# Fitting a minibinder to a Drosophila nuclease-like domain

How can a small helical protein cover exposed hydrophobic side chains while satisfying the charges beside them? This site, on the TNase-like domain of Drosophila melanogaster Staphylococcal nuclease domain-containing protein 1, sets tryptophan, methionine and isoleucine among arginines and aspartates.

Target sequence: NPVKAIIEHVRDGSTVRAFLLPDFHYITLMISGIRCPGVKLDADGKPDLSVKVPFADEARYYVETRLLQRDVEIRLESVNNSNFIGTILYPKGNIAESLLREGLAKCVDWSMAVMKTGTDKLRAAERFAKEKRLRQWQD

Starting binder, 94 residues: GEITVEEVKEYVLKLIDEAPNLTDEEIDKKLRNFIDKNYSSIRKLFRENSRELFDFIFLLAGDDPDDFDHMFENPDDMVFMFTNLFLYVIKQRQ

Backbone model:
Amino acid sequence: NPVKAIIEHVRDGSTVRAFLLPDFHYITLMISGIRCPGVKLDADGKPDLSVKVPFADEARYYVETRLLQRDVEIRLESVNNSNFIGTILYPKGNIAESLLREGLAKCVDWSMAVMKTGTDKLRAAERFAKEKRLRQWQD
Amino acid sequence: GEITVEEVKEYVLKLIDEAPNLTDEEIDKKLRNFIDKNYSSIRKLFRENSRELFDFIFLLAGDDPDDFDHMFENPDDMVFMFTNLFLYVIKQRQ
């Protein structure tokens, strides 16, 4: 069953920190089935924010404006201590599907493997973005 | 001292060899224990060697690593991601 949660922090478009309700258990959640662009690391393995990864900031902002400080429902699909893989459900449905349709995410096989349902919708959303040549698919 | 990227690769290959005789739960436990036992070294190692580890996973999966033209800002997220990629590859060999 989905659990209620509050999204406290968006690390990138596909990784968030959340409080699971009602106990306010603080977790890291990778959004099931997808990966959004992240950041480049320097030679020391630290974030190099001087390098712009295409669409990374936009994917992050997309999720921030829709989920940050909001009550959402999370379907937890894989658990590893305080690290979870799960689906985030918000008023427009599955945020992963929304990101894919915008070209801000790509389907990822290893992550889709943990999902029991909904993988067809994710692939369809990705196909939509590819056909429209949106963002990550524009070339 | 510190664990090396070669020792990580060797351990993953060991689990792949053992996988036909292990359950999902046993594979999960073995890999997570290895990661947890060596966490501070692995945290640094995965960040510093992410391309090499990704190429290793690609060779094992024989398929799609092309989604990683970018990296994680937080090294704990990198450990989490690579752990799940290794589990995926190992479980394909059961």

All structures and outcomes here come from comparing computed predictions, and none is measured.

Initially, the binder's helix 5 places F80 against target M30 and I85, D77 against target R11, and M81, N84, L85 and Y88 around target W110. Every trial mutates the binder's parent sequence, meaning the best design so far, and is judged against it.

## H to D at position 70, M to F at 71, E to G at 73

Problem: Suppose these mutations are present. Is a poorer binder predicted?

Solution: Yes, a poorer one, so the parent stays. In the parent, helix 4's H70 touches target V53, M71 makes a backbone hydrogen bond with target V39, and loop residue E73 meets target V39 and P47. The variant cannot be placed reliably, leaving the cause open.

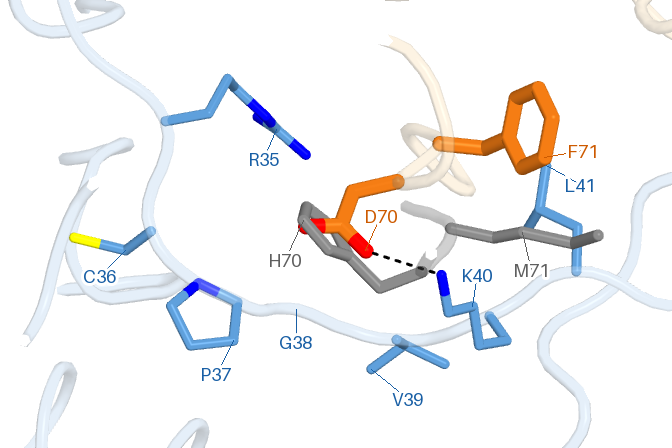
H to D at 70 and M to F at 71 near target R35 through L41, with old side chains gray, new ones orange and target residues blue. In every panel, a dashed line is a polar contact in that particular model; the text follows the consensus of the predictions, so the two can differ.

## Y to R at position 39, D to E at 63, F to Y at 68

Problem: Is this combination a predicted gain, loss or wash?

Solution: A gain, and it becomes the parent. Helix 4's Y68 still covers target R35 and adds packing and a hydrogen bond with target W110. Loop position 63 trades an unfavorable neighbor, the like-charged target D109, for W110. Helix 2's position 39, previously free, grazes target N80. Better packing and less repulsion may help, but the pose shifts and no mutation is isolated.

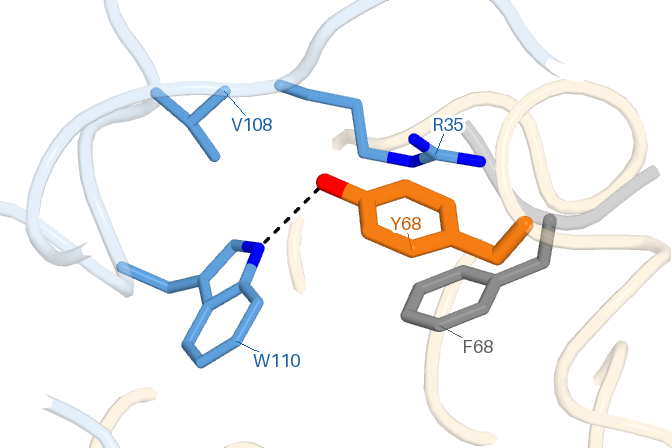
F to Y at 68 near target R35, V108 and W110, with the old binder overlaid on the new pose.

## D to I at positions 69 and 76, M to F at 81

Problem: Would I regret ordering these mutations?

Solution: Probably; predicted binding is far worse, and they are dropped. The parent's D69, in helix 4, lies against target K40 and L41. In helix 5, D76 brushes target N83, and M81 contacts target M30 and W110. No dependable pose emerges to explain the loss.

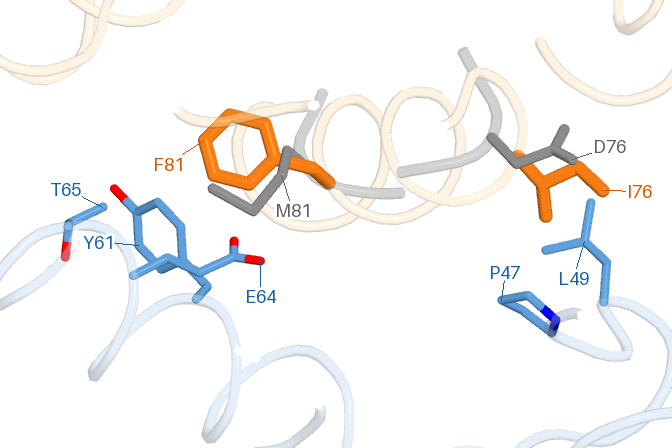
M to F at 81 and D to I at 76 with target P47, L49 and Y61, the old binder overlaid on the new pose.

## F to Y at position 80

Problem: Is this added hydroxyl expected to increase affinity?

Solution: No; a decrease is expected, so F80 stays. This helix 5 ring nestles against target M30, N80, N83, F84 and I85. Tyrosine keeps those neighbors and hydrogen-bonds to the target backbone at S78 and N83 through I85. Perhaps those bonds cannot repay the cost of stripping water from the hydroxyl.

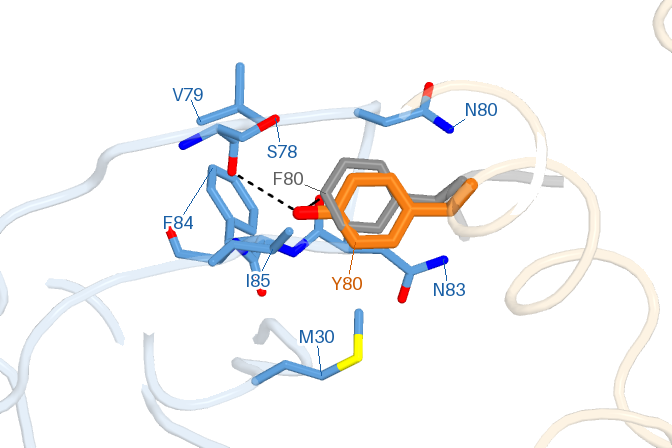
F to Y at 80 among target M30, S78, N83, F84 and I85.

## I to A at position 16, D to Q at 69, L to V at 85

Problem: With these mutations, is modelled binding increased, decreased or unchanged?

Solution: Essentially unchanged, and the parent stays. Position 16, in helix 1, has no lasting target contact either way. Binder Q69 keeps target L41 but releases K40, while helix 5's shortened V85 still reaches target W110.

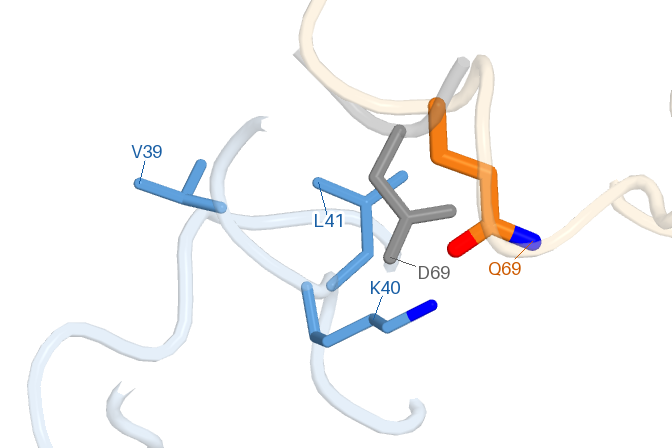
D to Q at 69 beside target V39, K40 and L41.

## D to M at position 69

Problem: What happens when the binder carries this methionine alone?

Solution: Predicted binding stays level, so the parent remains. Binder M69 leaves target K40 and only skims L41. Binder E63 and D67 gain salt bridges to target R35, while D77 loses its bridge to target R11, changes that may cancel.

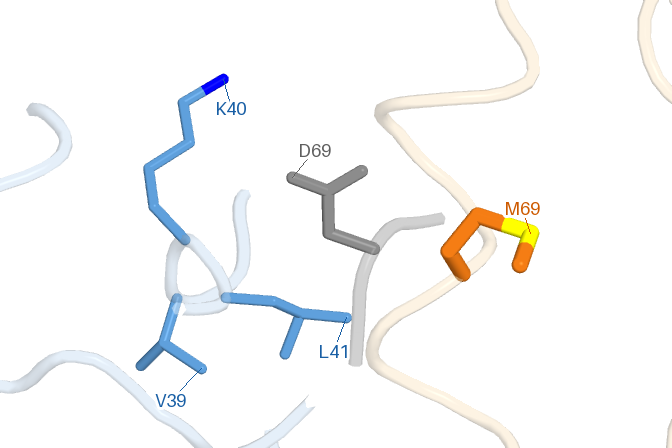
D to M at 69 beside target V39, K40 and L41.

## R to Y at position 39, H to W at 70, M to W at 81

Problem: Suppose the binder takes these aromatic residues. Is it predicted to bind more poorly?

Solution: Yes, far more poorly, and none is kept. In the parent, R39 grazes target N80, H70 hydrogen-bonds to target D12 and R35, and M81 meets target M30 and W110. The tryptophans may be too bulky, though no trustworthy pose confirms this.

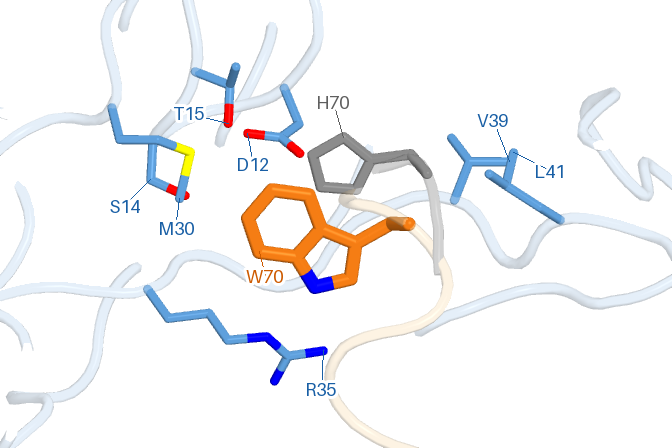
H to W at 70 near target D12, S14, M30 and R35.

## F to Y at position 58, D to P at 69, H to Y at 70

Problem: A quick check on these mutations: gain, loss or wash?

Solution: A large predicted loss, so the parent stands. Its F58, in helix 3, has no steady partner, whereas D69 meets target K40 and L41, and H70 bonds to target D12 and R35. Proline could distort helix 4 and tyrosine could crowd the site, but the variant's placement is too uncertain to tell.

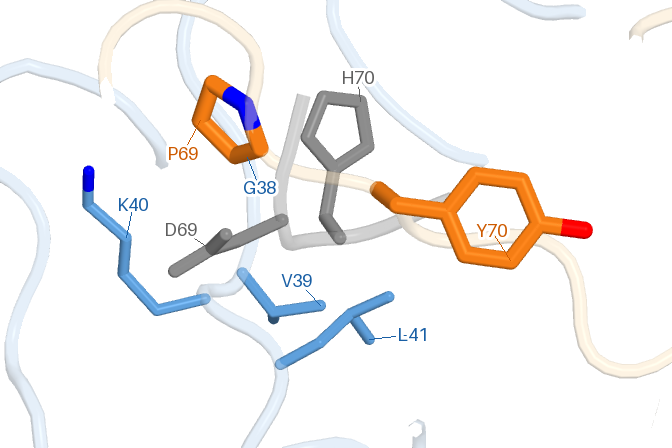
H to Y at 70 and D to P at 69 near target G38 through L41, with the old binder overlaid on the new pose.

## D to M at position 69, P to E at 75, L to V at 85

Problem: Is this a combination I would regret ordering?

Solution: No, predicted binding improves greatly, making this the parent. Binder M69 keeps target L41 but not K40, V85 retains target W110, and helix 5's position 75 still has no stable partner. Binder M71 and E73 newly engage target R11. The mutations at 69 and 85 each appear in earlier neutral trials, so replacing proline may let the backbone settle, but that mutation is not tested alone.

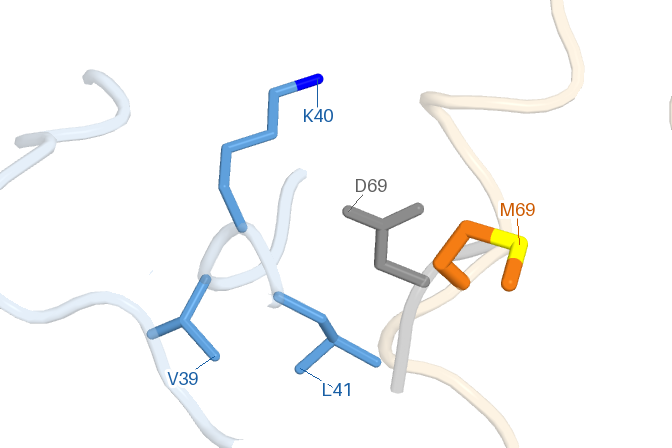
D to M at 69 with target V39, K40 and L41.

## D to E at position 77

Problem: Is this longer acid expected to raise affinity?

Solution: Yes, a slight increase is expected, and it carries forward. In helix 5, E77 preserves the salt bridge to target R11 and moves its hydrogen bond from target N83 to T28, which it also rests against. The extra reach plausibly helps.

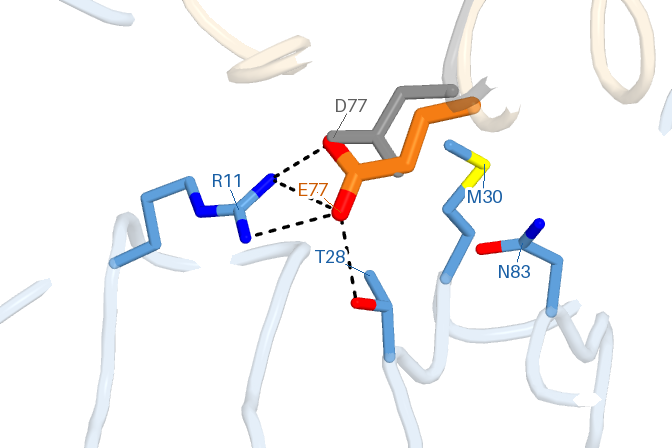
D to E at 77 with target R11, T28, M30 and N83.

## D to H at position 67, Y to D at 68, H to L at 70

Problem: Do these helix 4 mutations leave computed binding increased, decreased or unchanged?

Solution: Decreased, so they are discarded. Binder position 67 loses its salt bridges to target R35 and K40. Binder D68 pairs with K40 but abandons R35 and W110, and position 70 moves from target D12, G38 and V39 to M30 and R35. The new contacts apparently cannot replace the old.

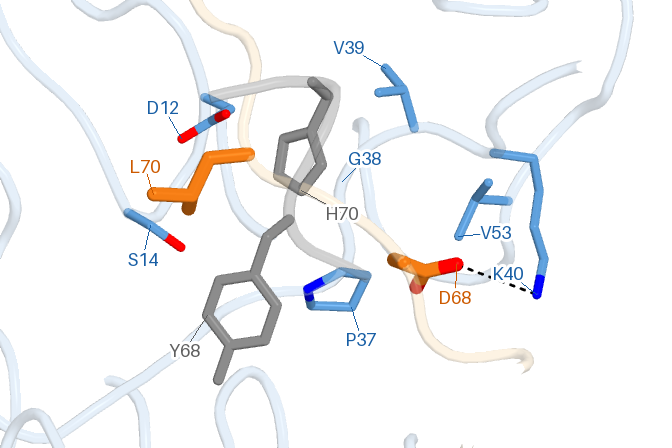
H to L at 70 and Y to D at 68 near target D12, G38, K40 and V53.

## Y to W at position 68, H to L at 70, M to L at 71

Problem: What happens to binding with this set?

Solution: It is predicted to deteriorate, and the parent stays. Binder W68 still covers target R35 and W110 but lacks tyrosine's hydrogen bond. Binder L70 exchanges histidine's packing for a backbone bond to target V39, and L71 keeps its backbone bond to target R11 but leaves M30. Lost polar contacts may contribute, including binder D67's bridge to target R35.

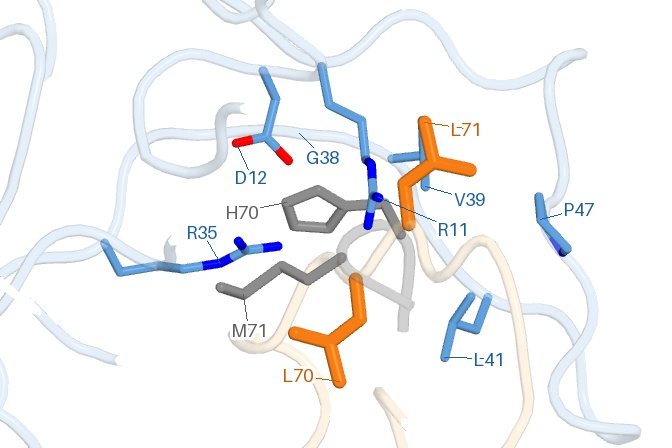
M to L at 71 and H to L at 70 near target R11, D12, V39 and P47.

## Y to F at position 88

Problem: Suppose this hydroxyl is removed. Is a poorer binder expected?

Solution: No, one about as good, and Y88 stays. Either ring in helix 5 lies against target D109, W110 and A113, suggesting that the hydroxyl adds little.

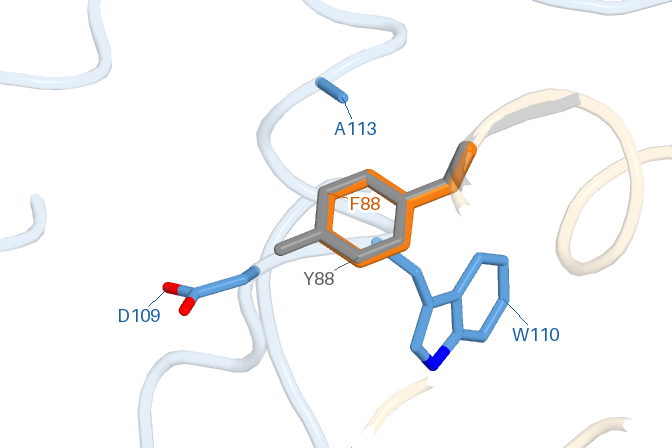
Y to F at 88 against target D109, W110 and A113.

## F to V at position 72

Problem: Is this smaller loop residue a gain, loss or wash?

Solution: A slight predicted gain, and it joins the parent. Binder F72 presses on target M30, whereas V72 only brushes M30 and R11. Elsewhere, binder F58 reaches target W110, and R39 and H70 gain hydrogen bonds to target N80 and C36, respectively. Less bulk may let other residues seat better.

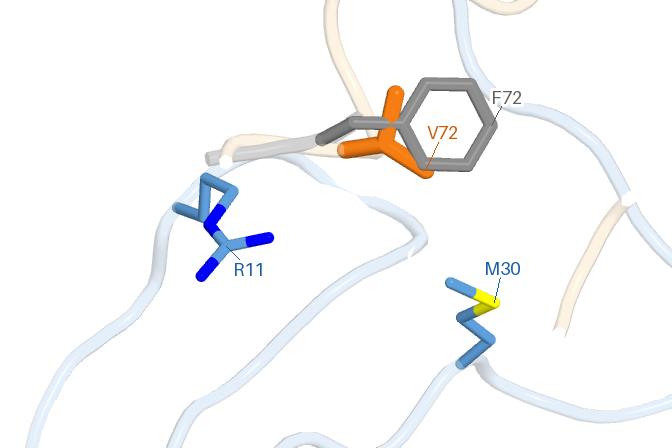
F to V at 72 near target R11 and M30.

## R to Y at position 39, M to S at 71, M to V at 81

Problem: Would I regret ordering this variant?

Solution: Not really; predicted binding is about unchanged, though the parent stays. Binder Y39 loses the bond to target N80, and V81 keeps target M30 but not W110. Binder S71 trades packing on M30 for hydrogen bonds to target D12, T15 and R35, possibly compensating.

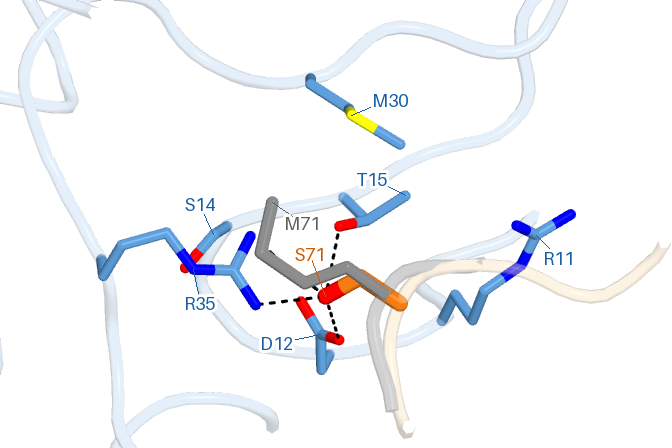
M to S at 71 among target R11, D12, T15 and R35.

## F to A at position 86

Problem: Is removing this ring expected to increase affinity?

Solution: No; little change is expected, and F86 stays. Neither side chain at this helix 5 position consistently touches the target, which probably explains the tolerance.

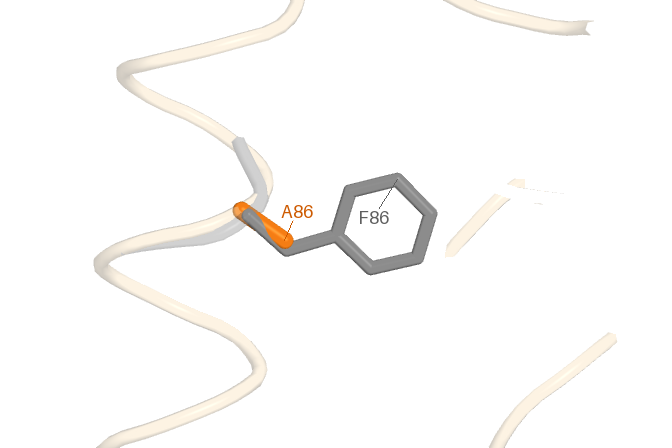
F to A at 86, with no target residue close enough to draw.

## What the predictions favor

The best design overall comes from the trial of F to V at position 72: GEITVEEVKEYVLKLIDEAPNLTDEEIDKKLRNFIDKNRSSIRKLFRENSRELFDFIFLLAGEDPDDYMHMVENEDEMVFMFTNVFLYVIKQRQ

It carries R39, E63, Y68, M69, V72, E75, E77 and V85. Its interface is confidently modelled, and its predicted binding is far better than the starting binder's.

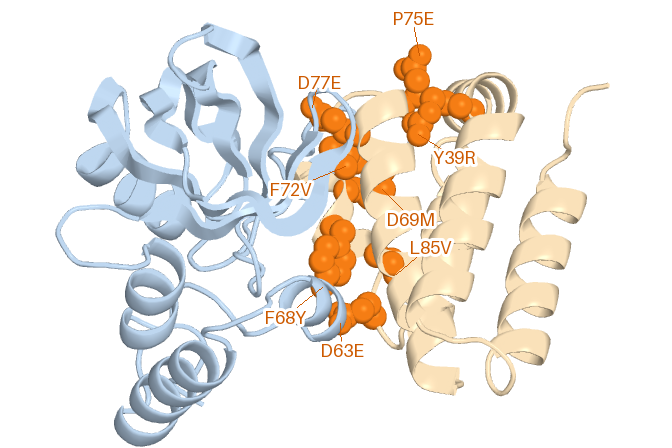
The final complex, with the target pale blue, the binder pale orange and side chains that differ from the start as orange spheres.

In the binder's helix 5, the predictions favor phenylalanine at 80 against target M30 and I85, and glutamate at 77 reaching target R11 and T28. Hydrophobic side chains at 81 and 85 and a ring at 88 surround target W110. In helix 4, they favor an acid at 67 for target R35 and K40, tyrosine at 68 for target R35 and W110, and histidine at 70 beside target D12, although this evidence comes from grouped mutations. Binder M69, E75 and V85 are favored together, and valine slightly outperforms phenylalanine at 72.

The predictions argue against a hydroxyl at binder position 80. More tentatively, they discourage replacing H70 or putting an aromatic residue at 81, since every combination that does so fares worse.